Reshaping a small binder along an aromatic strand

A tryptophan sits on one strand of this target, with a leucine, an isoleucine and a phenylalanine close by in the chain. Its broad indole ring offers plenty of surface for another protein to lean on. The target is an IrrE N-terminal-like domain-containing protein from Chloroflexota, and its partner here was a 64-residue minibinder. All structures and binding outcomes below were computed, and none was measured in the lab.

The target sequence: MIGLVLEGVMSSLAIEKAKQVHQRHPELSFPLDMEWLANAEGCECLIWPFLEPIKEVKQGHWIGIADGLPRKERRYLIAHALAHHLMHCGNQLSFRDWQKSSRRRQENDADCCAAHILMPEKELDKVVNLPLWEIAQFFGVPEELVRQRMSDFATDSEITRWQTLCEG

The starting binder: SIEEELQRIGEEFAKEHLKETNSDEDYKIAHGPAKKSDGTPWAAVIVLFKESGEVFLLPFKVQN

Predicted structure:
């Protein structure tokens, strides 16, 4: 029971944190300017020519981003780093021995948060009838993230609403 | 030189991190020019720990 409650709280927390970002910044245009938004949220982006496979490093309030990335990928990576920043503000789970299993959970929660930042419910509802590639173009994000946002990261309310729209 | 200083900073950080984590894993240091999204010049030292995969970013503002 406690494990299920904690998992549900963390998923709900990810979506809540993303909604709070949009509440603080109510007139953002899409595709998002993630460098600006991350800065407004207290992070600073630093471009450095990382070599593969390193594309992004988060250290304190700094977000290091590889040079020359496609714009959609850069936007996603900055949002992912911002999500880690937001998710860790009230969470003090940092012991080394148990970090391996929690890393996958933390990454999943960060991706959920990033997806909801990049593709908030209100804006996504307006375009859900479009082909996946066109939704991805509207938000300026990778198609795989759109797929995740509309499946693994979607709320029950969203799924129900979207099924009605797609059937009509 | 600035490059030698950045290398030494990275080495000092790596050694301190290994002491703090009671580890002897190998690491790699890279350094060089960076920039903020507005184009403002910076530099960075990157420390990569090869077993854990941890990567650290040490940013430095470029002085005139």

At the start, three binder strands met the target. On the first, A30 and A34 lay against that tryptophan, target W48, while K35 and K36 made polar contacts. The second brought W42, A44 and I46 onto target L46, W48, F50 and W62, and the third added V55, L57 and P59. A script chose the changes, and each variant was built on and compared with the template, meaning the best design so far.

With F56Y/P59D, the binder was predicted to hold the target less avidly. Binder F56 had only grazed target Q59, but binder P59 had rested on target W62. The variant had no reliable modelled pose. A charged aspartate probably suited the indole less well than proline's nonpolar ring, although the two changes were not tested apart.

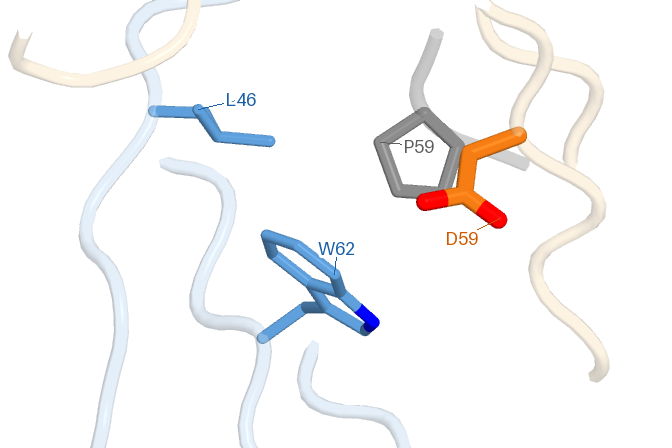
P59D beside target L46 and W62, with the old side chain in gray, the new one in orange and target residues in blue. Dashes in these pictures mark polar contacts in a single prediction; the discussion ignores those that don't recur across predictions.

Next came A34Y/K35W, which hurt predicted binding. Binder A34 had tucked against target L46 and W48, while binder K35 had touched target I47 and shared a backbone hydrogen bond with it. Two large rings may have crowded this close approach between strands, but the variant could not be placed with confidence, and it was dropped.

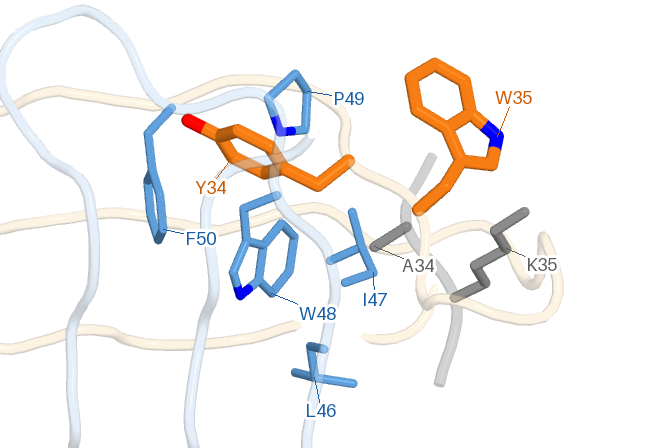
A34Y/K35W along the target stretch from L46 to F50.

In the next variant, L57R rendered the binder less sticky in the prediction. Binder L57 had met target L46, one leucine against another. No dependable pose emerged for the arginine, whose charge would plausibly be costly to bury there. The starting design remained the template.

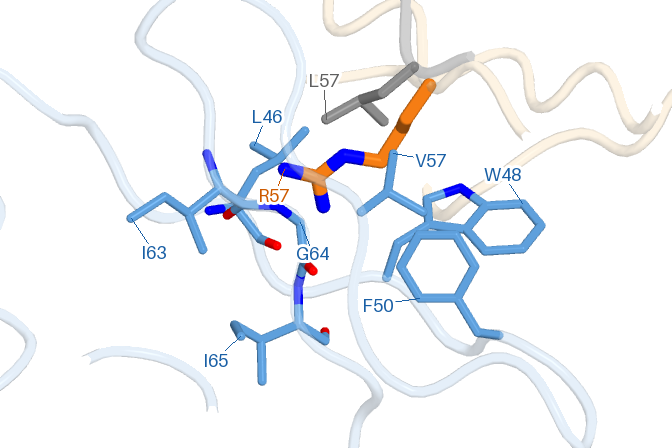
L57R laid onto the earlier design's pose, near target L46, W48, F50 and V57.

Introducing W42Y/L48R raised the binder's predicted affinity. The smaller tyrosine kept the tryptophan's contacts with target L46 and W62. Binder L48 had just brushed target I54, and the arginine similarly skimmed P53 and I54. Elsewhere, binder A30 traded target W48 for F50, binder L57 gained a backbone hydrogen bond to target Q59, and binder K35 lost its packing against target I47 but kept its hydrogen bond. This suggested a small resettling of the sheet, for which neither change alone could take credit. Both went into the template.

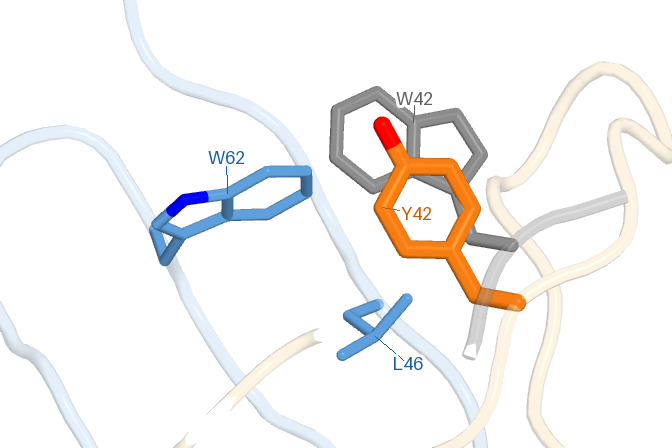
W42Y next to target L46 and W62.

With Y42K/L57M applied, computed binding was greatly reduced. Binder Y42 had covered target L46 and W62, and binder L57 had pressed on target L46 and V57. The new contacts were too uncertain to read. Both changes altered the nonpolar cover around target L46, one swapping a ring for a charge and the other a branched chain for a more flexible one, so either could have mattered.

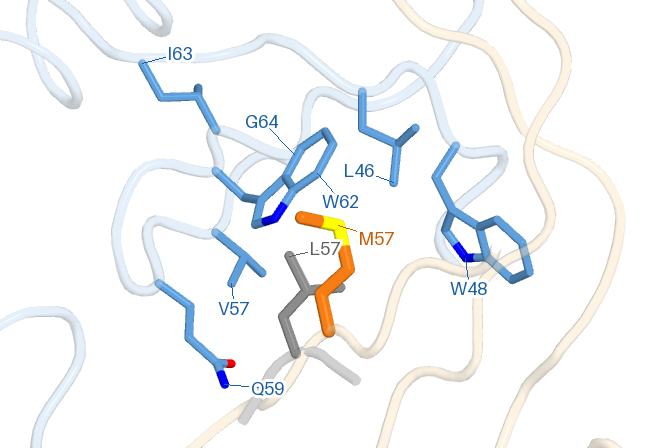
L57M among target L46, W48, V57, Q59 and W62.

With A44W, the binder was expected to bind far less avidly. Binder A44, on the second strand, had made only glancing contact with target L46 and F50. Such light contact can look like room to grow, yet tryptophan left the binder without a convincing pose. The likeliest reading is that the space was too tight for a double ring.

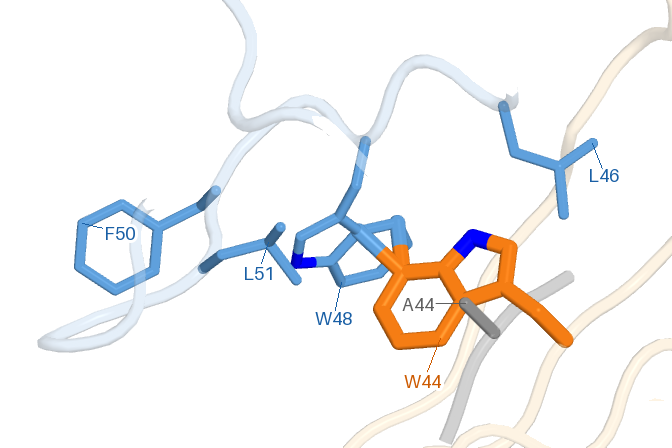
A44W near target L46, W48, F50 and L51.

Then there was A44F/V55N, which weakened predicted binding and gave no trustworthy pose. It again put a ring in place of the binder's small A44, and it turned V55, a nonpolar partner of target I54 and V57, into a polar amide. Crowding at position 44 would fit the previous variant, though the asparagine may have contributed too.

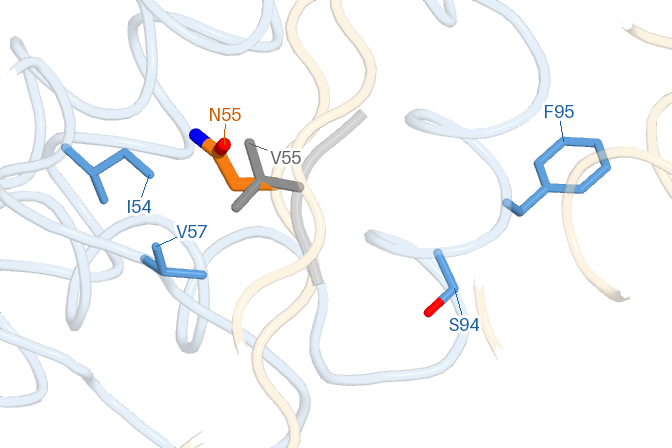
V55N with target I54, V57, S94 and F95.

K35Q/K36S left the modelled binder less sticky toward the target. Binder K36 had formed a salt bridge with target E44 and leaned on W62, while binder K35 had bonded to target I47 through the backbone. Where the new residues sat was unclear. Serine has neither lysine's charge nor its reach, which offers one explanation, but the pair removed two positive charges at once.

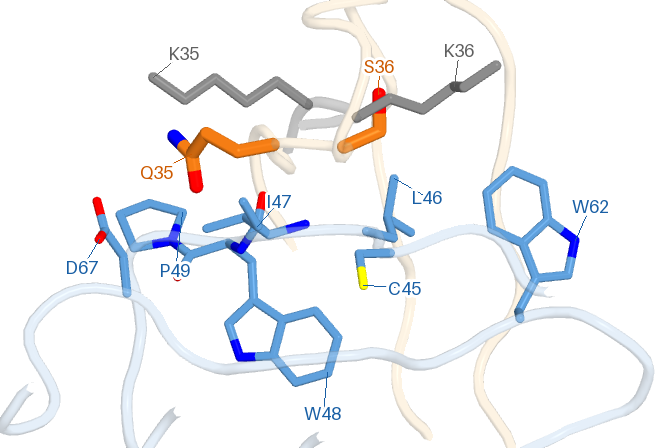
K35Q/K36S laid onto the earlier design's pose, near target C45, L46, I47 and W62.

Introducing K36I alone lowered the expected affinity, and no firm pose was found. Isoleucine could in principle offer target W62 a nonpolar surface, as the lysine had, but it could not pair with target E44. This pointed to a role for the charge or the length of binder K36.

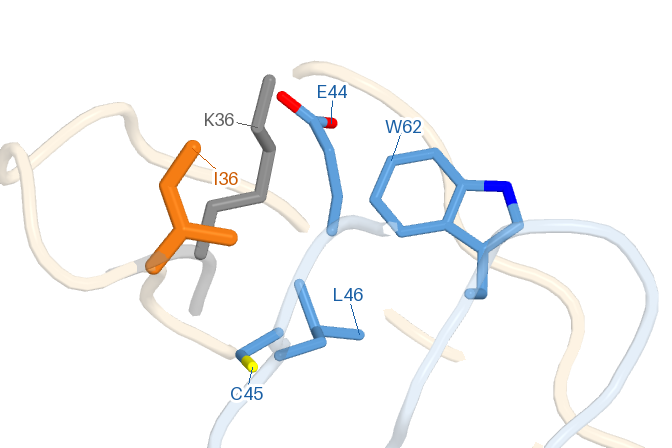
K36I beside target E44, C45, L46 and W62.

With K35E applied, predicted binding was reduced. Binder K35's one steady contact had been its backbone hydrogen bond to target I47, which glutamate could also make, so the contacts did not explain the loss. The variant's placement was uncertain as well. An added negative charge may have been unwelcome at a site containing target E35 and E44.

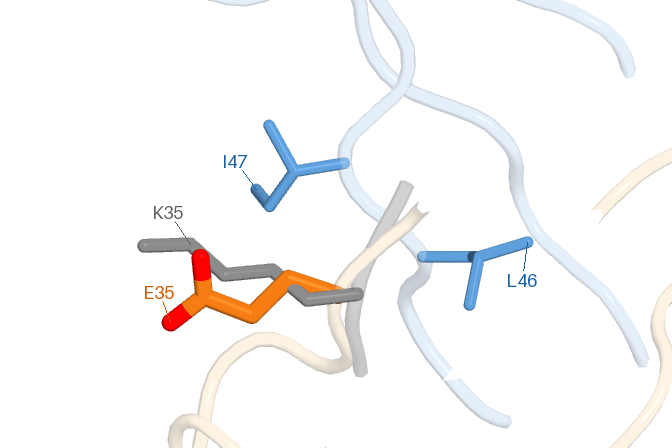
K35E alongside target L46 and I47.

With R48E/V55T, the binder was modelled as gripping the target less avidly, with no settled pose. Binder R48 had lain at the fringe of target P53 and I54, and binder V55 against target I54 and V57. One change reversed a charge near the target loop carrying E52, and the other put a hydroxyl into a nonpolar contact. Either might have been responsible.

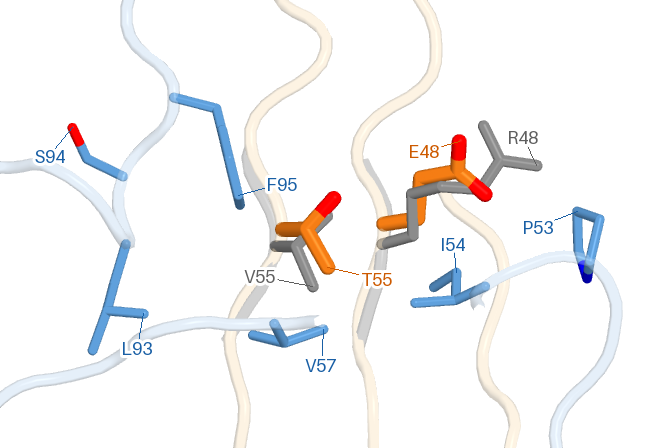
R48E/V55T near target P53, I54, V57 and F95.

The next change was L57F, and it badly hurt predicted binding. Binder L57 had fitted against target L46 and V57 while making a backbone hydrogen bond to Q59. The phenylalanine variant could not be reliably positioned. Since both side chains are hydrophobic, this spot seemed to care about size and shape as well as oiliness.

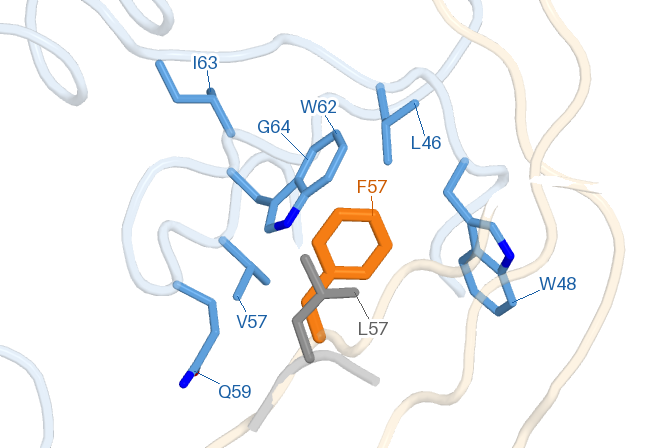
L57F among target L46, W48, V57, Q59 and W62.

P33T/K36E made the binder much less sticky in the calculation, and its pose was unresolved. Binder P33 had only skirted target W48, P49 and F50, whereas binder K36 had held the salt bridge to target E44. Glutamate there would set acid against acid, a plausible cause, although losing the proline could also have altered the backbone. The template still carried only W42Y/L48R.

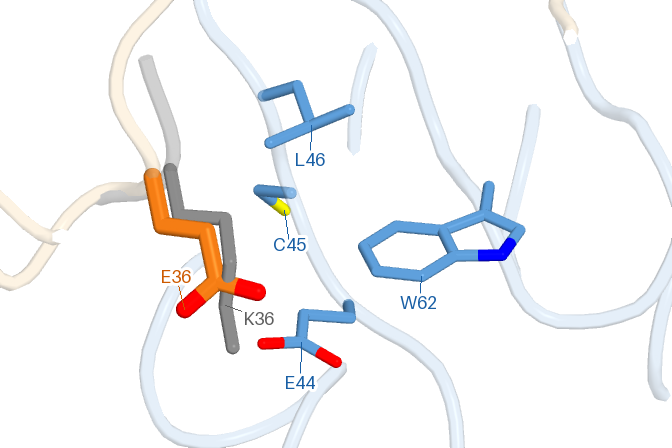
K36E beside target E44, C45, L46 and W62.

Introducing S37T/V55A raised the predicted affinity by a large margin. In a binder loop, T37 touched target E35 just as the serine had. Binder A55 kept the valine's contact with target V57 but gave up I54. Meanwhile, target E52 gained three partners, as binder A30 and I46 settled against it and binder R48 formed a salt bridge with it. A smaller residue at position 55 may have let that target loop draw closer, though the threonine's share could not be separated. Both changes joined the template.

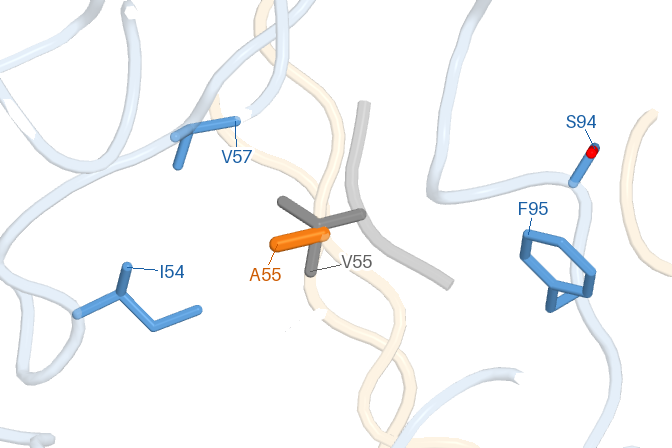
V55A with target I54, V57, S94 and F95.

With A55L applied, modelled binding fell sharply. The leucine kept alanine's contact with target V57 and reached I54 again, but binder I46 lost touch with target E52, and the salt bridge from binder R48 to E52 disappeared. A local gain in packing thus came with losses elsewhere. This supported the idea that bulk at binder position 55 kept the target loop from its other partners. Alanine stayed.

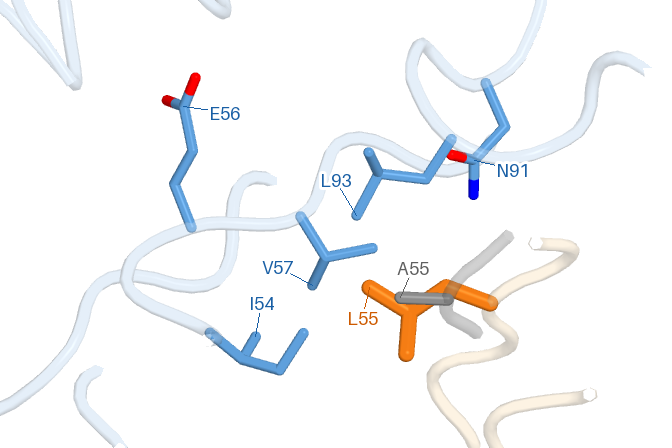
A55L near target I54, E56, V57 and L93.

With T21K, the binder was predicted to bind more avidly. Binder T21, in the first helix, had made faint contact with target R96, and the lysine had no consistent target contact at all. The contacts therefore did not account for the gain. Lysine generally suits a helix better than threonine, so an effect on the binder's own fold was one possibility. The change was carried forward.

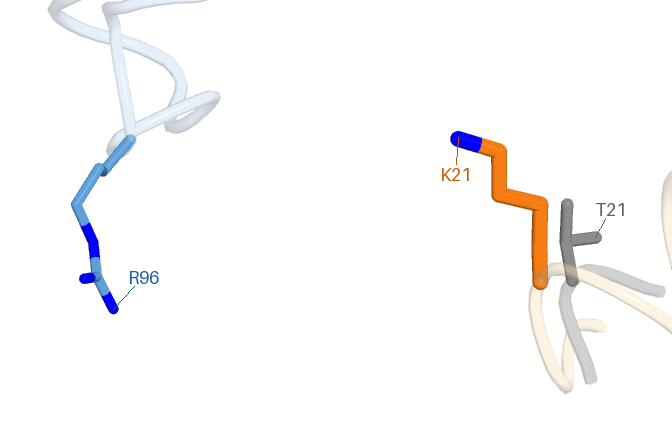
T21K with target R96.

Consider K50I, which left predicted binding about where it was. Neither lysine nor isoleucine in this binder loop made lasting contact with the target, which may be why such a different side chain was tolerated. Binder R48 lost its packing against target I54 at little apparent cost. The template kept its lysine.

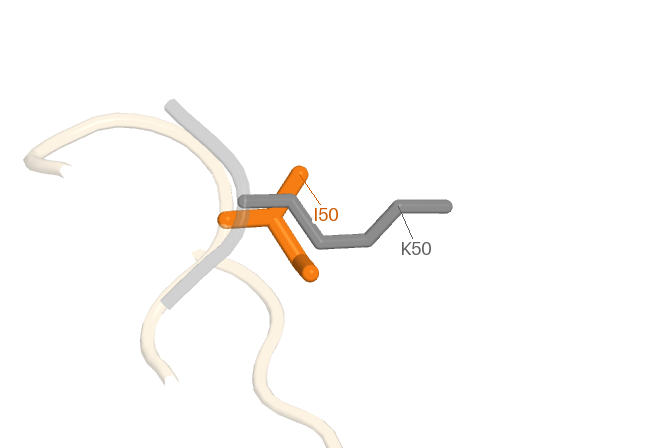
K50I, with no target residue close enough to be drawn.

The best design overall carried T21K/S37T/W42Y/L48R/V55A. It was predicted to bind far better than the starting binder, and its interface was modelled with confidence.

Its sequence: SIEEELQRIGEEFAKEHLKEKNSDEDYKIAHGPAKKTDGTPYAAVIVRFKESGEAFLLPFKVQN

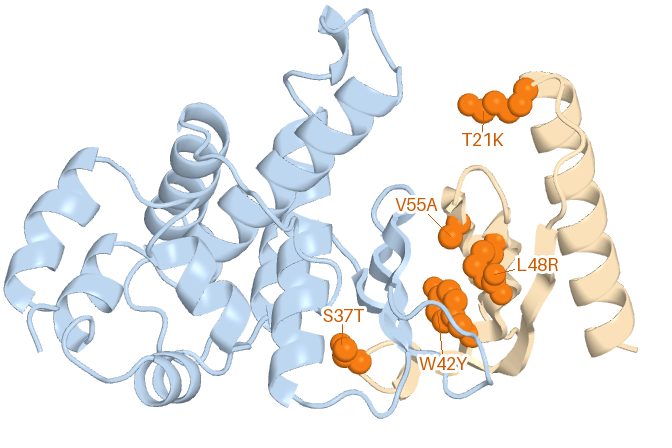
The whole final complex, with the target in pale blue, the binder in pale orange and the side chains that differ from the start as orange spheres.

For this target, the predictions favored a closely fitted nonpolar face. Binder A34, A44 and I46 together covered target L46, W48 and F50. Binder Y42 laid a ring against target L46 and W62, binder P59 also met W62, and binder L57 spanned target L46 and V57. Leucine fared better at position 57 than either arginine or phenylalanine.

Around that face, the favored design had backbone hydrogen bonds from binder K35, L57 and S52 to target I47, Q59 and R103, respectively. It also had two long, positive side chains meeting acids, binder K36 with target E44 and binder R48 with target E52. Binder A30 and I46 lay against E52 as well, and binder T37 against target E35. Lysine was preferred to threonine at binder position 21, for reasons the contacts left open.

The predictions argued against acid at binder position 35 and against giving up the lysine at 36. Charged replacements at binder positions 42 and 59, and acid at 48, also fared poorly, though only in paired changes. Above all, they favored keeping binder positions 44 and 55 as small as alanine, since extra hydrophobic bulk at either one could cost a great deal of predicted binding.